# Fitting a minibinder to a DUF2147 protein

The starting design is an 87-residue minibinder that rests helices 1 and 4 against a DUF2147 domain-containing protein from Uliginosibacterium sp. All structures and binding changes here are computed predictions, not measurements.

Target: MKDRSVFVRMALALGLALGSLTASAAFDGVWRTEEGTLYRVGPCNDGWCAVYLGFGGLNSAREGCGMLLASGLRPEGESWLRGGKANSTEAGKEPKISIHALSAEKLEILLFEKHESQAERMLVQREVQHSGRCEK

Starting design: NSSDDSDELLKELYRELYRLLIYLELSASYVDKKQLEIIKNYVEELAKSKTETSIKILKIFKKLEKSKDKKEKKKYIVEILKLIESQ

Modelled complex:
């Protein structure tokens, strides 16, 4: 009986470790908008970041590749990154960003000024054929 | 010489359109009218050549000007960028 209990506890610990990996993997990767914009979402010096990679179907995207779009995102539960700040060209504006993992293949990006419920929402699909690097 | 001038104008148009595309990724609030006027000037200067490409670019730019939301604007910007890349 105690041997089965130890085995069950080891299996649960392994499952939790795998769950942690899949939770982290829920956000990390390359993502594409409906219109073709490519982002890298991943860990950075300030929590989690979103970085511009370019636009699918354009041959040259050297300008702007690697540009920081958002930073300071922090995990909240298994399906959210919150507390992020989006980069902005407007003086005095501090747009906020949240990212919602809808599935392993889909994120919803929320951009808002005051209330997350009023966010501009953007769906992104996981992109598996992009290196995640700025080339050419 | 006029070929070189057209190539330079296409490069400048590409650069400005790509800057606008990036800024639309950064902000949800507005498109800078001053930036659009710069792009419009490049599009109209290109259209003086009356090439098939310059006329296509002008048509798409007019749709860009009339578009209501950021997603539509991005779509039209990319259409123009792809046309320039095909040159």

On helix 1, Y18, I22 and L26 cover the target's Y52, M67 and L69, while E25 hydrogen-bonds to the target's T37 and Y39. On helix 4, K70, K71 and K74 form salt bridges with the target's E120, E34 and E35, and V78 touches its F55. Each candidate is built on the best design so far and compared with it.

## Helix 1 and the loop after it

Are L26F, Y30K and K71R together likely to strengthen binding? No, the predicted effect is about neutral. F26 trades the target's M67 and N87 for neighbors including Y39, I97 and M122. R71 adds a salt bridge to the target's E35, while K30 finds no steady partner. The new contacts bring no net gain, and the starting design stays.

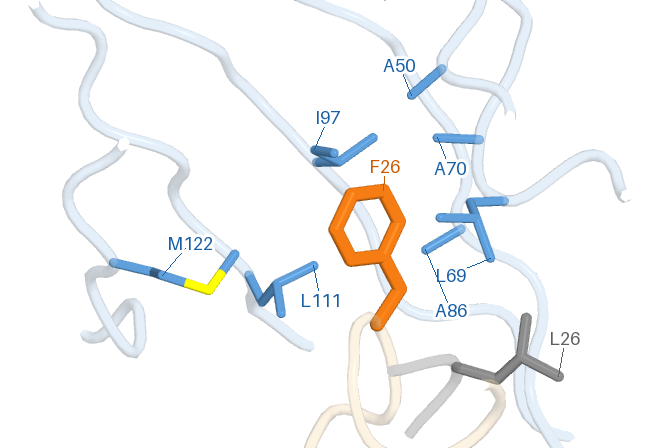
L26F, with the old side chain gray, the new one orange, and target residues including L69, I97 and M122 blue. These views use one predicted model apiece and draw its polar contacts as dashes; the text follows the consensus of the predictions, so the two can differ.

What does Y30V alone do to binding strength? It is predicted to leave it about the same. Y30 only grazes the target's E90 and valine has no steady contact, so there is apparently little to lose. The swap is not kept.

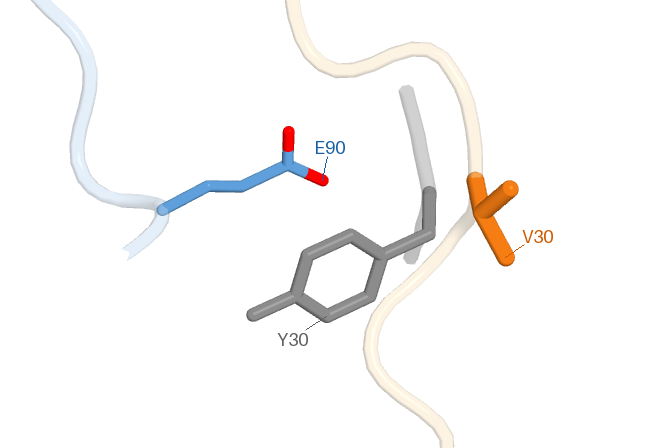
Y30V beside the target's E90.

## Helices 1 and 4 against the target's strands

After E25D and L81F, how well does the binder bind? Probably less well, and the model cannot place it reliably. Aspartate is shorter than glutamate and may strain the hydrogen bonds to the target's T37 and Y39, while phenylalanine adds bulk where L81 meets the target's L58. Neither can be singled out.

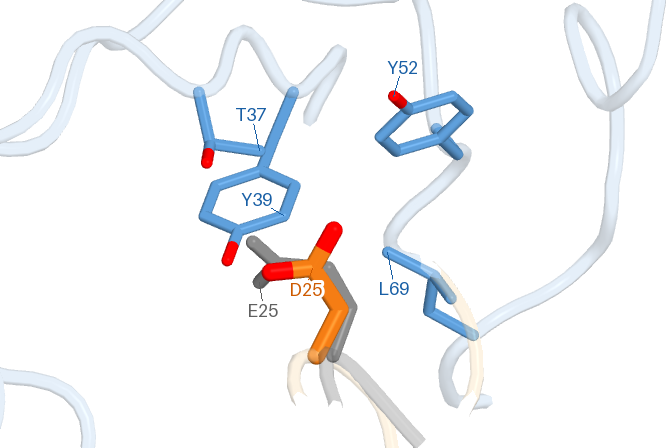
E25D overlaid on the earlier pose, near the target's T37, Y39 and Y52.

Do Y18A, I22V and L26A improve affinity? Yes, predicted affinity rises. All three side chains shrink, and the binder shifts. A18 keeps only the target's Y52, V22 adds L69 to its partners Y52 and M67, and A26 sits against the target's A86 and N87. The binder's E25 loses its bond to the target's T37, but its R19 now reaches the target's M67.

Smaller side chains may let helix 1 settle more snugly, though the credit belongs to the trio. This becomes the best design so far.

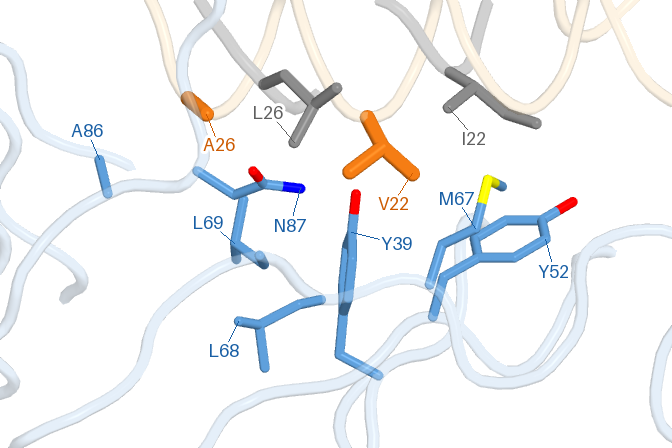
L26A and I22V among the target's Y52, M67, L69, A86 and N87.

Would L81F alone be preferred over that design? Yes, it is predicted to bind better, and it is carried forward. In the shifted pose, L81 lies against the target's F55. Phenylalanine keeps that partner and plausibly offers it a broader, aromatic surface. The earlier loss with this swap came alongside E25D, on a design where position 81 faced the target's L58.

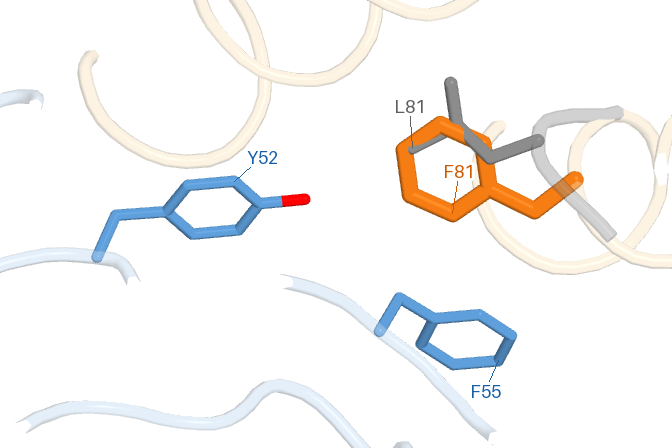
L81F with the target's F55 and Y52.

## Helix 1 along the target's loops

Are R15I and Y23W likely to strengthen binding? No, they probably weaken it. I15 still touches the target's E63, but without arginine's complementary charge. W23 leans on the target's T89 and E90, which tyrosine only brushed. Hydrophobic bulk may suit these polar partners poorly, and both swaps are dropped.

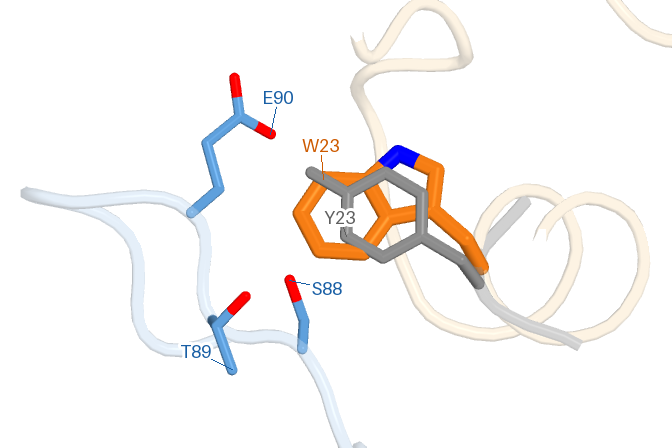
Y23W beside the target's S88, T89 and E90.

How do R19A, A26S and E45K affect binding strength? Predicted strength falls. A19 still touches the target's M67, and position 45 has no steady contact before or after. S26 gains a hydrogen bond to the backbone of the target's N87, so the contacts offer no obvious reason for the loss.

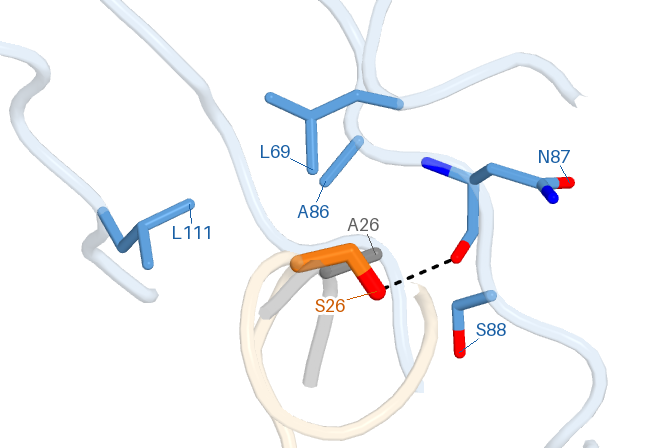
A26S near the target's L69, A86 and N87.

After K11G, S27D and E85P, how well does the binder bind? Probably far less well, with no dependable pose. K11 had touched the target's E63, and S27 had hydrogen-bonded to the target's E90, which an aspartate could repel. Glycine and proline also tend to destabilize helices, so any of the three could contribute.

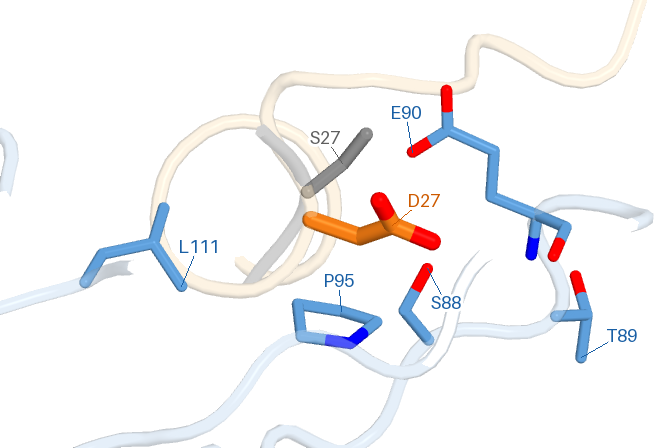
S27D overlaid on the earlier pose, near the target's S88, T89 and E90.

Do V22M and A26F improve affinity? No, predicted affinity drops sharply. M22 keeps the target's L69 but loses Y52, and F26 reaches toward the target's I109, L111 and M122. The binder shifts, and its E25 loses the bond to the target's Y39. Phenylalanine at 26 was tolerated in the starting design, so the trouble may lie in this pairing or in the newer pose.

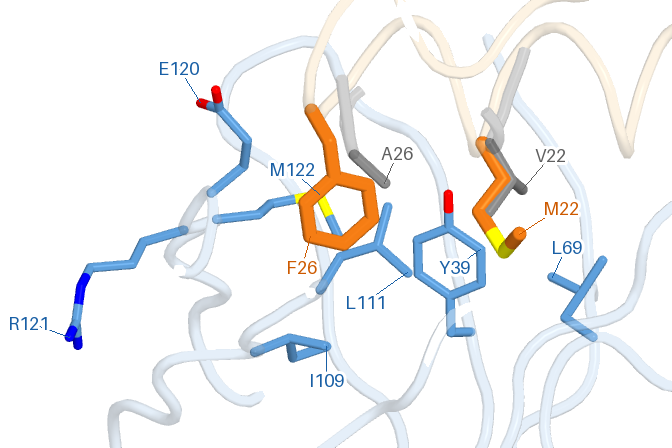
A26F and V22M near the target's L69, L111 and M122, with the earlier binder overlaid on the new pose.

Would a candidate with R19A and Y23N be preferred over the best design so far? Yes, it is expected to bind better, and both swaps are kept. A19 retains the target's M67. Where tyrosine skimmed the surface, N23 hydrogen-bonds to both the backbone and side chain of the target's T89, and the binder's D32 also bonds to T89. A compact amide seems well matched to this polar loop, although Y23N is never tested alone.

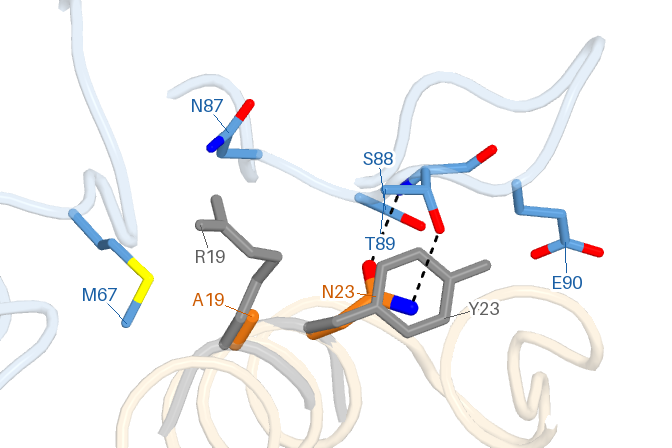
Y23N and R19A with the target's T89, S88 and M67.

Is A26S on its own likely to strengthen binding? No, it probably weakens it greatly. Alanine nestles against the target's A86, N87 and S88. Serine instead hydrogen-bonds to the backbone of N87, and the binder's N23 loses its packing against the target's T89. The new bond may not repay the cost of taking a hydroxyl out of water and fitting it here.

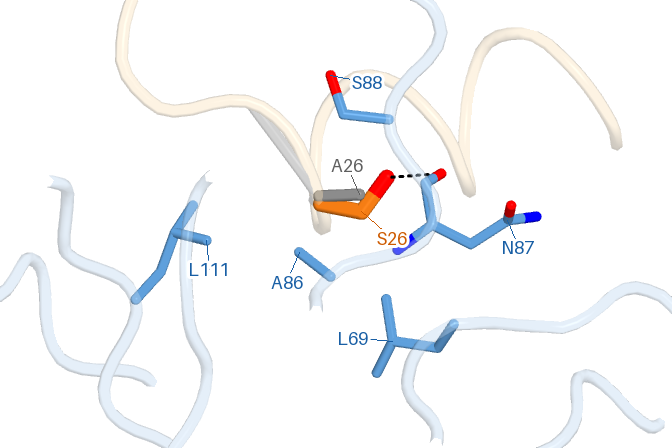
A26S with the target's A86, N87 and S88.

## Around positions 25 and 26

What do E25D, A28P and Y30L do to binding strength? The prediction is little change. D25 keeps the hydrogen bond to the target's Y39, though it no longer packs against it, and stays near the like-charged E35. P28 gains contact with the target's P95 and E113, while L30 lets go of the target's E90. Gains and losses may cancel, and nothing is carried forward.

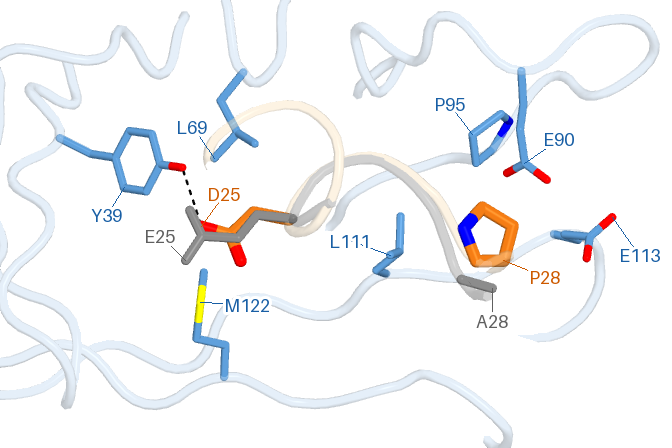
E25D and A28P with the target's Y39, P95, E113 and M122.

After E25D, V78E and E85D, how well does the binder bind? Probably less well. D25 again bonds to the target's Y39, and D85 gains a salt bridge with the target's R62. E78 hydrogen-bonds to the target's T37, but puts a negative charge against the target's F55 and close to its E35, which may outweigh the gains.

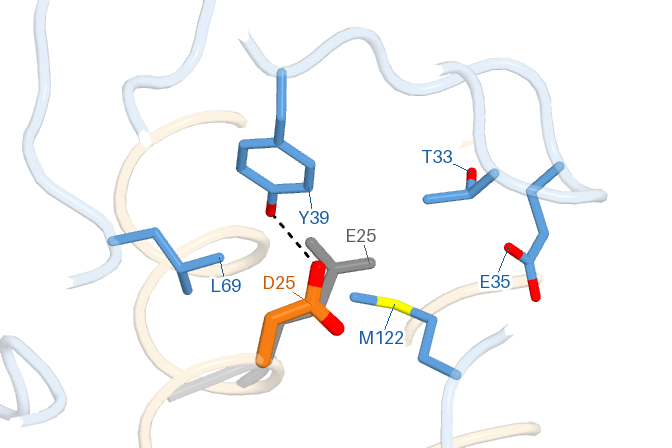
E25D near the target's E35, Y39 and M122.

Do R15K, E25D and V78E improve affinity? No, modelled affinity falls. K15 scarcely reaches the target's E63, which arginine packed against, and D25 keeps its bond to the target's Y39. E78 sits on the target's F55 in place of a hydrophobic valine, and the binder's K82 loses contact with that ring.

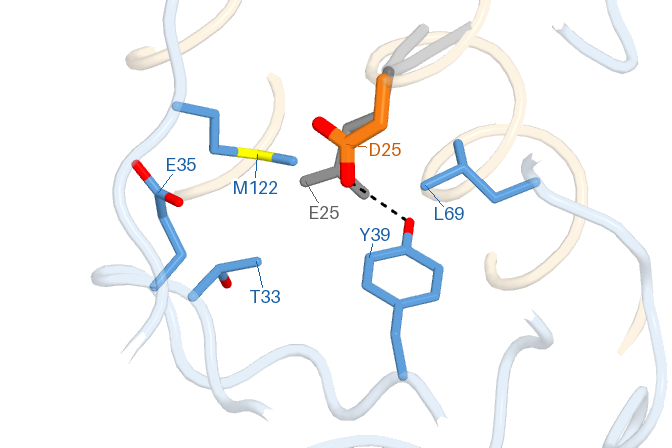
E25D with the target's T33, E35 and Y39.

Would a candidate with K11L, E25S and K71A be preferred? No, the best design so far is predicted to bind far better, and the candidate has no reliable placement. Serine may be too short to reach the target's Y39. Removing the lysines also takes positive charge away from the target's E63, E34 and E35.

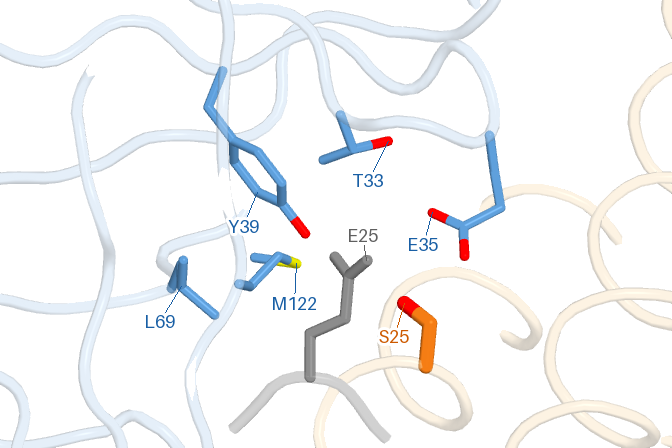
E25S overlaid on the earlier pose, near the target's E35, Y39 and M122.

Are E25F, D32N and E85D likely to strengthen binding? No, they probably weaken it severely, and the pose becomes uncertain. Phenylalanine cannot reproduce E25's hydrogen bond to the target's Y39, while D32N alters a partner of the target's T89. E85 only grazed the target's F55. The first swap is a plausible cause, but it is not isolated.

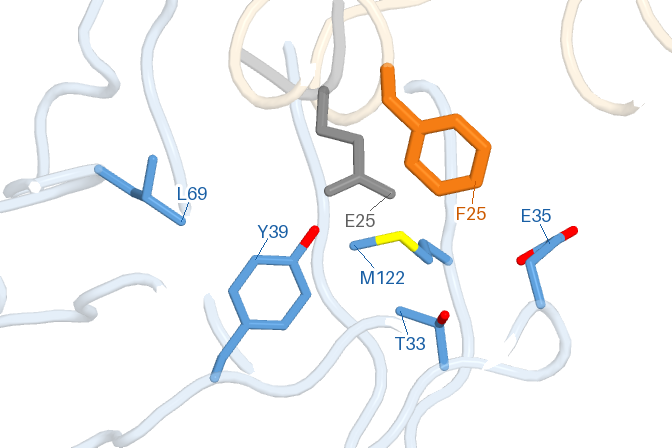
E25F near the target's E35, Y39 and M122.

How do V22L, S27F and Y30D affect binding strength? Predicted strength plunges, with no trustworthy pose. Leucine could crowd valine's spot among the target's Y52, M67 and L69. F27 cannot make serine's hydrogen bond to the target's S88, and D30 brings negative charge to a position that touched the target's E90.

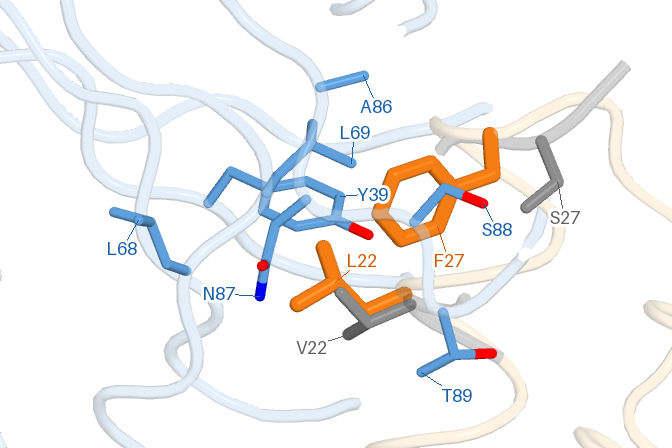
S27F and V22L overlaid on the earlier pose, near the target's L69, S88 and T89.

After just E25D and V78E, how well does the binder bind? Probably less well. D25 holds the target's Y39 and E78 touches its F55, but the binder's K82 loses F55 and its A26 loses the target's A86 and N87. Since E25D was tolerated alongside A28P and Y30L, suspicion falls on placing a charge against F55.

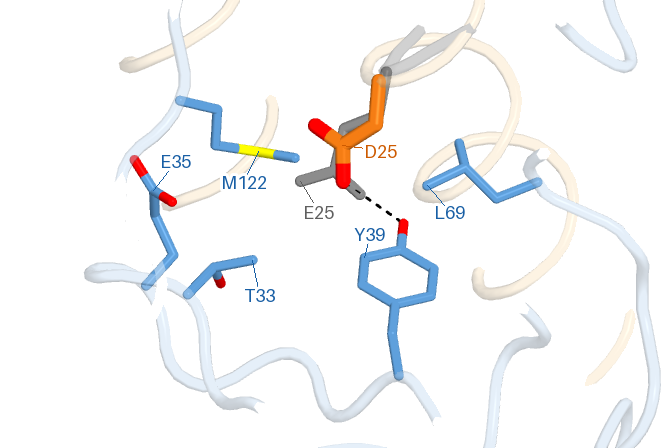
E25D beside the target's Y39, L69 and M122.

Do A26P, Y30I and F81I improve affinity? No, computed affinity falls steeply, and the binder cannot be placed with confidence. Proline may distort helix 1 where alanine meets the target's A86, N87 and S88. The isoleucines replace rings that lay against the target's E90 and F55, so the damage could be shared.

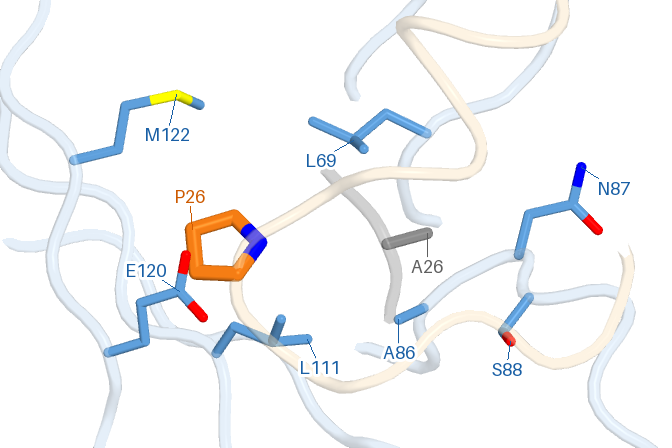
A26P overlaid on the earlier pose, near the target's A86, N87 and S88.

## What this target wants

The best design overall carries Y18A, R19A, I22V, Y23N, L26A and L81F. It is predicted to bind far better than the start, with a confidently modelled interface.

Final design: NSSDDSDELLKELYRELAALLVNLEASASYVDKKQLEIIKNYVEELAKSKTETSIKILKIFKKLEKSKDKKEKKKYIVEIFKLIESQ

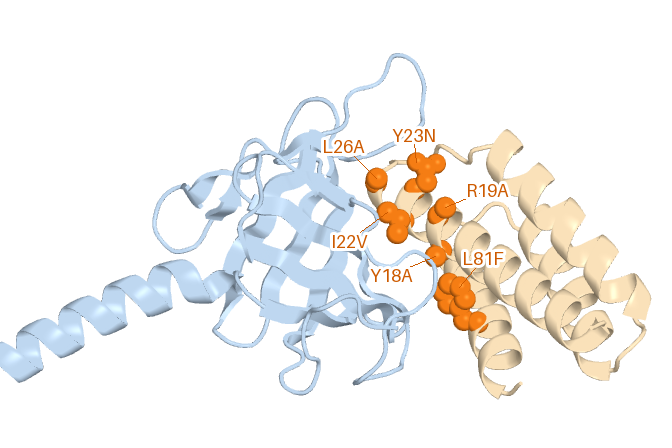
The final complex, with the target pale blue, the binder pale orange and the changed side chains as orange spheres.

The predictions favor small nonpolar side chains along helix 1: A18, A19 and V22 over the target's Y52, M67 and L69, and A26 against its A86, N87 and S88. They favor compact polar partners for the adjoining loop, with N23 and D32 bonding to the target's T89 and S27 to its S88. Position 25 appears to need an acid that reaches the target's Y39, with glutamate the safer choice.

On helix 4, the predictions favor hydrophobic V78 and aromatic F81 against the target's F55, with K70 and K74 pairing with its E120 and E35. Position 30 seems more forgiving.

The clearest swap to avoid is serine at 26, despite its extra hydrogen bond. Combined swaps also argue against glutamate at 78, larger side chains at 22 in the final pose, glycine or proline within the helices, and new negative charge beside the target's E90.